Sequence variants of a minibinder against a Streptomyces beta-hydroxyacyl-ACP dehydratase

Target, beta-hydroxyacyl-ACP dehydratase from Streptomyces: MSPACTPVAGRIEHGTAPDGTARVSMTVGPGEPVFPGHYPGFPIFPGVCVIEFLHRGALAAAPEPDHTWVLSGIESARFTNPVFPGDTLTADLTWRRDGADGRCSASVTGPRGGVARIALRFEDEGAR

Starting design, a 63-residue minibinder: RLPYDPDAWDVRVRIRSREELLNLTDSEIAKLDGPPPKGPPPEILRRWQRWMRDYLRRIFGIR

The two are predicted to dock like this:
Amino acid sequence: MSPACTPVAGRIEHGTAPDGTARVSMTVGPGEPVFPGHYPGFPIFPGVCVIEFLHRGALAAAPEPDHTWVLSGIESARFTNPVFPGDTLTADLTWRRDGADGRCSASVTGPRGGVARIALRFEDEGAR
Amino acid sequence: RLPYDPDAWDVRVRIRSREELLNLTDSEIAKLDGPPPKGPPPEILRRWQRWMRDYLRRIFGIR
């Protein structure tokens, strides 16, 4: 796998919100590989990279951690603020399992308030 | 202080299946970029959109 294909270089940190909800965070560094191309002179962290941050966070928080979970849908995604170099993103994750499917809902916040509300659907492809 | 139009940042995206992902138009995939204040040259935008399609196919488990 080519290193240039990974959209998000930042380290994802794992924790728990005060109410027990799974929480992930990441600081979006100015050296993220997407910024030279998105956009020259005006760096904005793409919405697809916010999704990648959540995709990795969701997999880390998934039920049945020895199972392979594969994204099968973006049930909803609403982006309400841009993300810039230097921003720290925090997302609270809620997993719900529904048979062979799972859903992870996330509320993403940054330094200027809400960034996104995203619901991802996954298929459980079984124990590895 | 804001280098963007705040009213343009209420962007909604839905991809409900692998079939829907494979059939996204350029306009639909572009919602994942958000609106820049000054758009990139079309060639840069097209390359970015191609990259996004490849990335999304990968994480959806499409060969």
């Amino acid at each position: 796998m080519s290193p240039a294909c990974t959209p998000v270089a930042g380290r994802i940190e794992h924790g728990t919100a005060p109410d027990g909800t799974a929480r992930v965070s990441m600081t979006v560094g100015p050296g993220e590989p997407v910024f030279p191309g998105h956009y020259p002179g005006f760096p904005i962290f793409p919405g697809v990279c916010v999704i990648e941050f959540l995709h990795r966070g969701a997999l880390a928080a998934a039920p049945e951690p020895d199972h392979t979970w594969v994204l099968s849908g973006i049930e909803s995604a609403r982006f309400t603020n841009p993300v810039f170099p230097g921003d720290t993103l925090t997302a609270d994750l809620t997993w719900r399992r529904d048979g062979a499917d799972g859903r992870c809902s996330a509320s993403v916040t940054g330094p200027r308030g809400g960034v996104a509300r995203i619901a991802l659907r996954f298929e459980d492809e079984g124990a590895r | 202080r804001l280098p963007y139009d705040p009213d343009a940042w209420d962007v909604r995206v839905r991809i409900r299946s692998r079939e829907e992902l494979l059939n996204l138009t350029d306009s639909e995939i572009a919602k994942l970029d958000g609106p820049p204040p000054k758009g990139p040259p079309p060639e840069i935008l097209r390359r970015w959109q191609r990259w996004m399609r490849d990335y999304l196919r990968r994480i959806f488990g499409i060969r």

The site includes a target strand running from Val70 to Phe79, part of which pairs with the binder's strand through backbone hydrogen bonds. Nearby lie a helix carrying Val48, Ile51 and Glu52, and a loop carrying His38, Tyr39 and Phe42. All structures and effects on binding described here are computed, not measured. Mutations always refer to the binder, and each trial is made on the best design so far and compared with it.

Trial 1, D33N, is a predicted regression from the starting design. Binder Asp33 hydrogen-bonds to target His38 and Tyr39, whereas Asn33 keeps only the bond to His38. A carboxylate, with two accepting oxygens, probably serves this pair better than an amide does.

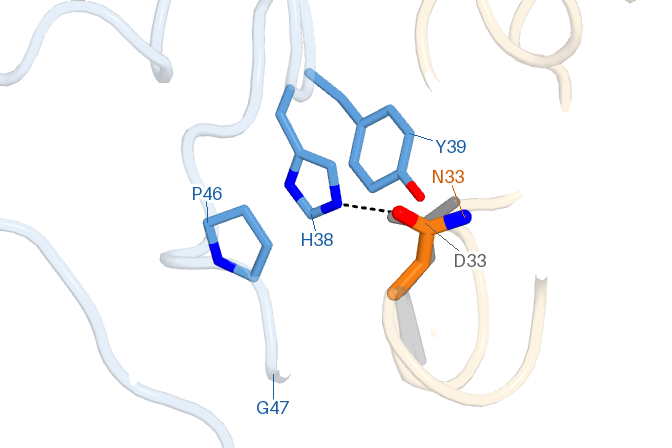
D33N beside target His38 and Tyr39, with the old side chain in gray, the new one in orange and target residues in blue. The close-ups each come from a single predicted structure, whose polar contacts are dashed; the text goes by what most predictions agree on, which may be fewer bonds.

In trial 2, predicted binding after I15L+R16L+F60Y deteriorates sharply. Beforehand, binder Ile15 rests against target Ile74, the Arg16 backbone bonds to target Arg121, and Phe60 covers target Leu71 through Ile74. The mutant cannot be placed reliably on the target, so the loss cannot be traced to any one contact or mutation.

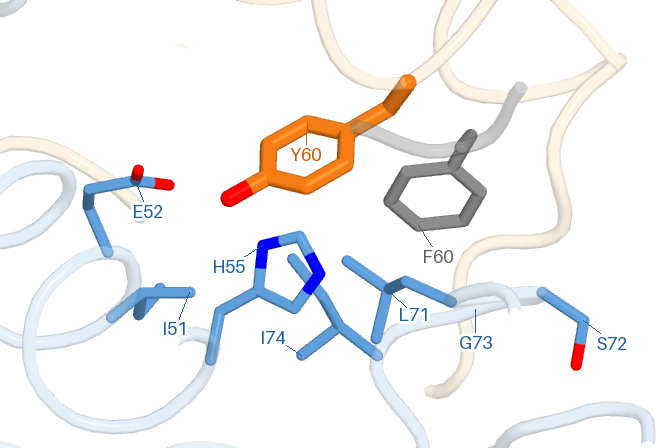
F60Y with target Ile51, Glu52, His55 and Leu71 through Ile74.

When L56F is applied in trial 3, binding is expected to weaken. Binder Leu56, in the third helix, has no consistent target contact, and the mutant's position on the target is uncertain. The larger ring may crowd its surroundings, but the contacts do not settle this.

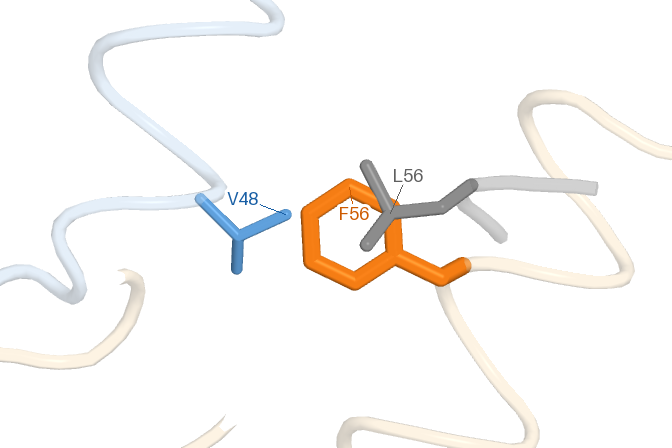
L56F near target Val48.

Predicted binding after L32F, in trial 4, is much improved. Binder residue 32 keeps its backbone hydrogen bonds to target Gly47 and Val48 and its packing against Val48, while the ring now also reaches target Ile51. It seems to fill hydrophobic space that leucine leaves open. On the binder's strand, Val11 and Val13 also settle against target Phe79 and Ala77, respectively. L32F is carried forward.

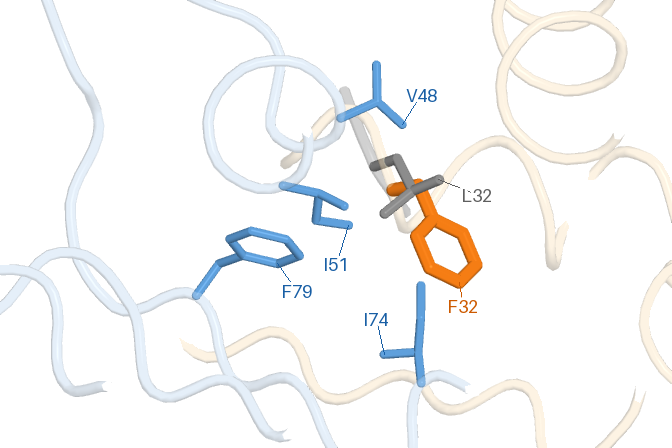
L32F among target Val48, Ile51, Ile74 and Phe79.

Trial 5, W51E, is a large predicted regression. Binder Trp51 lies across target Pro7, Val34 and Val48, but Glu51 touches only target Ala4, and binder Phe32 loses its bond to target Gly47 and its packing against Val48. A smaller, charged side chain is probably a poor cover for this nonpolar patch.

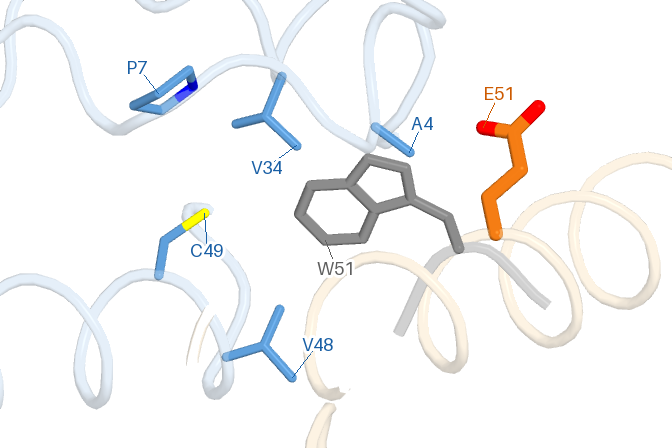
W51E with target Ala4, Pro7, Val34 and Val48.

In trial 6, modelled binding after K31I deteriorates markedly. Binder residue 31 only grazes target Phe79 as either lysine or isoleucine, so its own contacts do not explain the drop. The effect may be indirect, since binder Val11 comes off target Phe79 and binder Trp51 off target Val34.

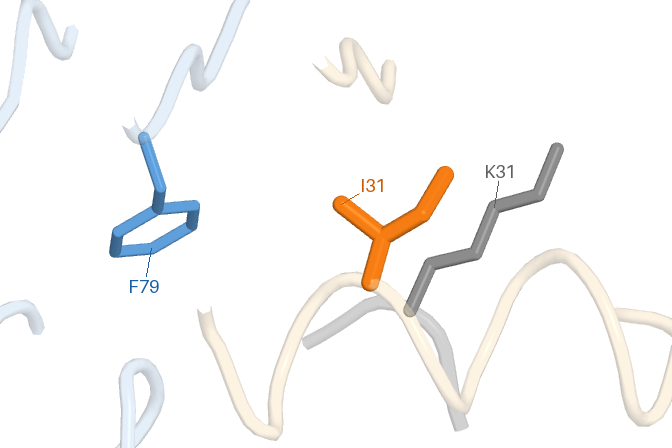
K31I near target Phe79.

When R12F+M52I is applied in trial 7, binding is predicted to strengthen. Binder Arg12 sits against the likewise positive target Arg78, while Phe12 lies on target Ser76. Binder residue 52 contacts target Val48 before and after. Relief of charge repulsion or a better fit of isoleucine could account for the gain, and both mutations are carried forward.

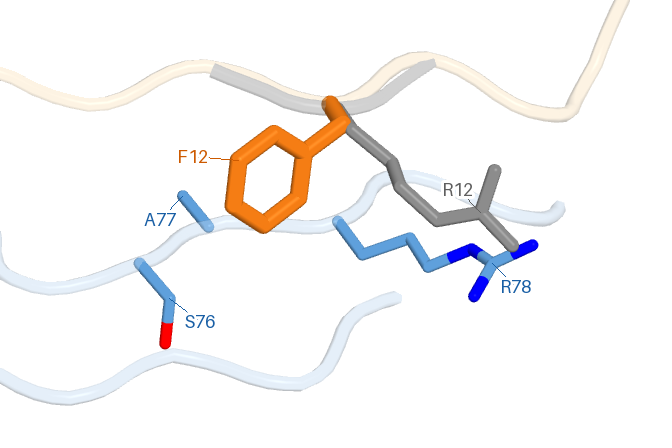
R12F beside target Ser76, Ala77 and Arg78.

Predicted binding after R16K, in trial 8, is about the same. Binder residue 16 bonds to target Arg121 through its backbone, which presumably makes the choice between two basic side chains unimportant. The best design so far keeps Arg16.

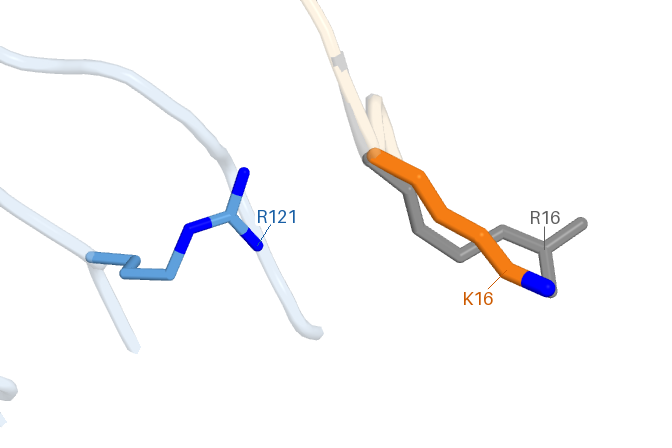
R16K beside target Arg121.

Trial 9, W48L+Y55L+F60Y, falls far below the best design so far in predicted binding. Binder Leu48 keeps the contact with target His38 but gives up those that tryptophan makes with target Val34 and Gly37. Binder Leu55 cannot replace the tyrosine's hydrogen bond to target Glu52. Binder Tyr60 gains a bond to the backbone of target Ile74, yet binder Arg18 loses its contacts, including a salt bridge to target Glu123. Removing two aromatic side chains plausibly contributes, though no mutation is isolated.

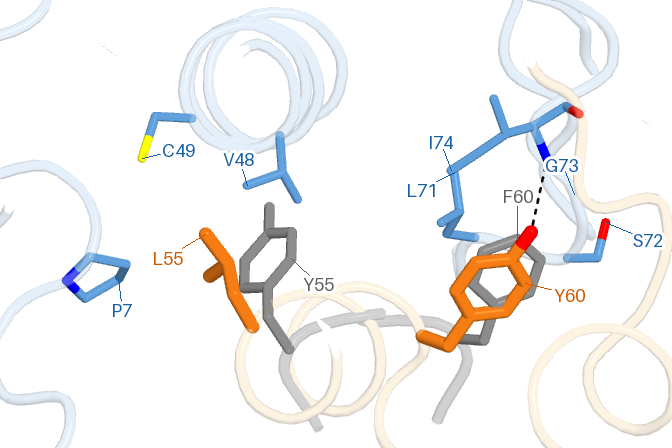
Y55L and F60Y with target Pro7, Val48 and Leu71 through Ile74.

In trial 10, computed binding after P3Y+W9Y+L56I deteriorates. Binder Tyr3 only brushes target Phe42, where proline packs, while Tyr9 and Ile56 keep their predecessors' partners, target Phe79 through Pro82 and target Val48. Binder Arg18 again disengages from target Leu71, Ser72 and Glu123, which may contribute to the loss.

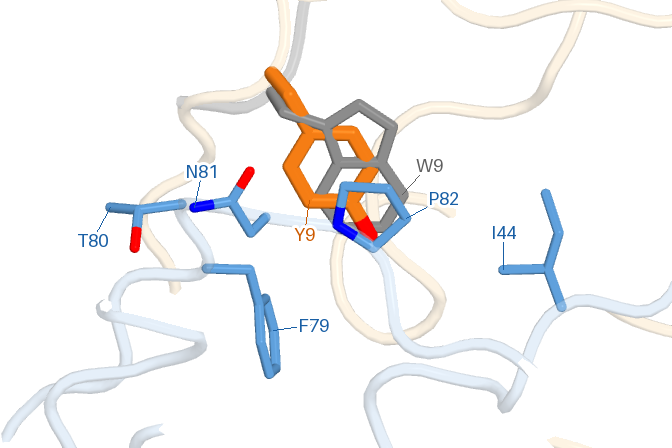
W9Y with target Ile44 and Phe79 through Pro82.

When F12R+V13A+P40V is applied in trial 11, binding is expected to strengthen. Binder Arg12 returns to target Arg78, and Ala13 keeps the backbone bond to target Ala77 without valine's packing. Binder Val40 takes over proline's contact with target Tyr39. Elsewhere, binder Phe32 now reaches target Ile74 and binder Pro36 regains target Tyr39, suggesting a closer overall fit. No single mutation can be credited, but the neighbouring arginines appear tolerable. All three mutations are carried forward.

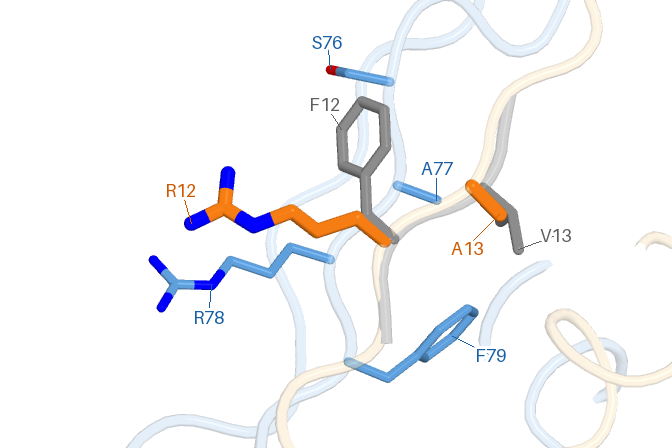
F12R and V13A along target Ser76 through Phe79.

Predicted binding after V40F+R58K+F60S, in trial 12, is reduced. Binder Phe40 touches target Pro40 as well as Tyr39, and binder residue 58 remains marginal near target Cys5. Binder Ser60 hardly reaches the target strand that phenylalanine covers from Leu71 to Ile74. That lost packing is a likely cause, although it is not tested alone.

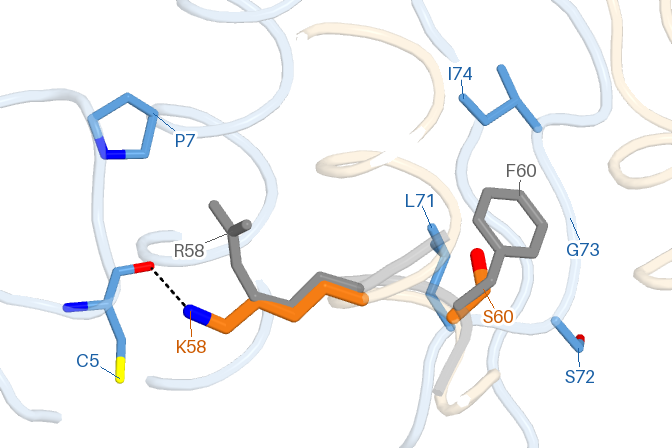
R58K and F60S with target Cys5, Pro7 and Leu71 through Ile74.

Trial 13, N23R+L24M, brings essentially no predicted change from the best design so far. Neither binder position holds a lasting contact with the target before or after, which fits the neutral result. The mutations are not kept.

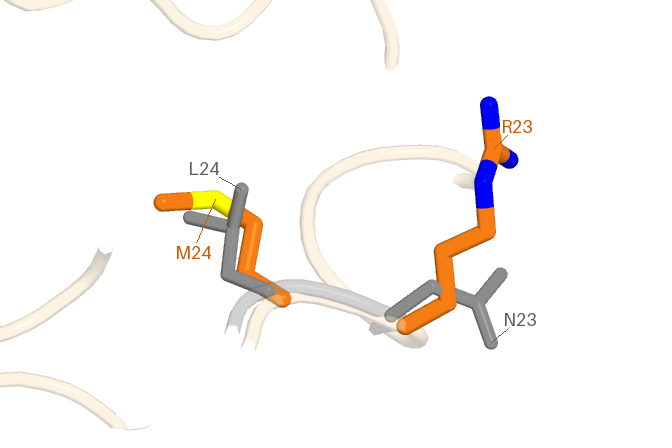
N23R and L24M, with no target residue close enough to be drawn.

In trial 14, modelled binding after A13Y deteriorates sharply. Binder Tyr13 retains the backbone bond and adds packing against target Ala77 and Phe79, but binder Val11 loses its own contact with Phe79. The ring may be too bulky for the space beside the paired strands, so that the extra contact comes at the expense of fit.

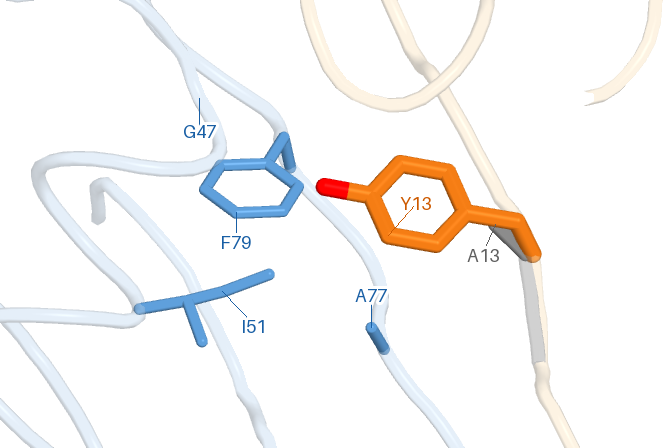
A13Y among target Gly47, Ile51, Ala77 and Phe79.

When A13V+F32L is applied in trial 15, binding is predicted to weaken. Both positions return to their starting residues and keep their backbone bonds, but binder Leu32 falls short of target Ile51 and Ile74. Trial 4 suggests that the missing ring matters, while the part played by binder Val13 remains unresolved.

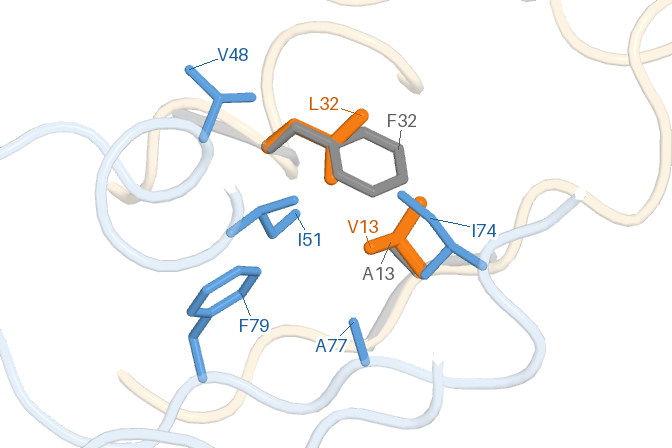
A13V and F32L with target Val48, Ile51, Ile74 and Ala77.

Predicted binding after W9F+I15G+W48S, in trial 16, is greatly reduced. Binder Phe9 keeps the same partners as tryptophan. Binder Gly15 still pairs with target Ile74 but has no side chain to lay against it, and binder Ser48 only skims target His38 and Tyr39. Lost nonpolar packing at both places, perhaps with a more flexible strand, could explain the drop.

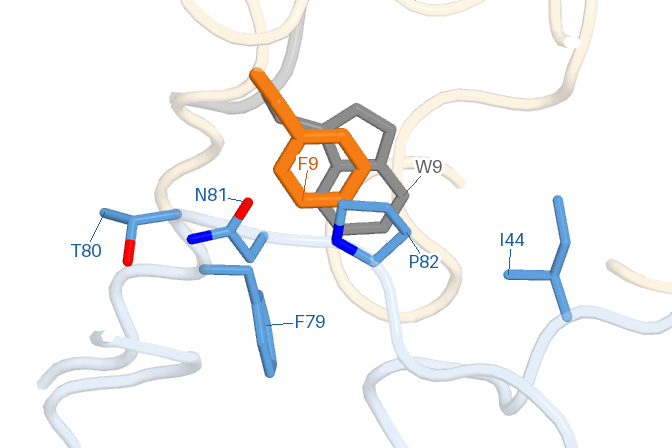
W9F with target Ile44 and Phe79 through Pro82.

Trial 17, A13V+F32D+D33I, is a large predicted regression. Binder Val13 gains packing against target Ile74 and Phe79, but binder Asp32 makes no stable contact, and Ile33 loses the hydrogen bonds to target His38, Tyr39 and Gly47. The chemistry appears reversed from what the site prefers, with a charge offered to nonpolar residues and a hydrocarbon to hydrogen-bonding groups.

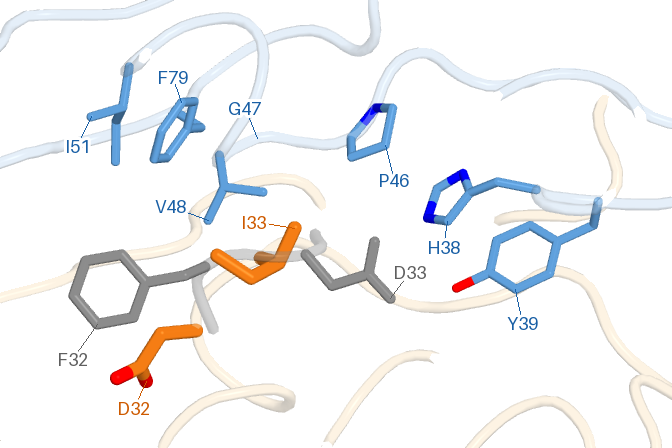
F32D and D33I with target His38, Tyr39, Gly47, Val48 and Ile51.

The best design overall is that of trial 11, which differs from the start by V13A+L32F+P40V+M52I. Its predicted binding is far better than that of the start, and its interface is modelled with confidence.

Final design: RLPYDPDAWDVRARIRSREELLNLTDSEIAKFDGPPPKGVPPEILRRWQRWIRDYLRRIFGIR

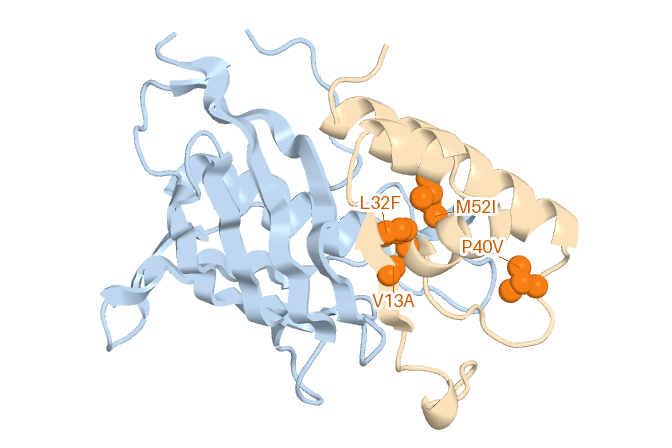
The final complex, with the target in pale blue, the binder in pale orange and side chains that differ from the start as orange spheres.

The predictions favor a binder that pairs its strand with the target's through the backbones of residues 11, 13 and 15, and sets an aromatic ring beside an acidic residue at positions 32 and 33. Binder Phe32, against target Val48, Ile51 and Ile74, is the one gain isolated by a single mutation. Binder Asp33 suits target His38 and Tyr39 better than asparagine does.

Along the binder's third helix, the predictions favor large aromatic side chains. The clearest case is Trp51, over target Pro7, Val34 and Val48. Combined mutations also support binder Trp48 by target Gly37 and His38, Tyr55 bonding to target Glu52, and Phe60 on the target strand, as well as Ile15 in the binder's own strand. Binder Ala13, Val40 and Ile52 belong to improved variants but are not shown to help individually, and positions 16, 23 and 24 tolerate at least some change.

On the binder, the predictions argue against acidic residues at 32 or 51, bulky rings at 13 or 56, isoleucine in place of Lys31, and trimming the aromatic side chains of the third helix.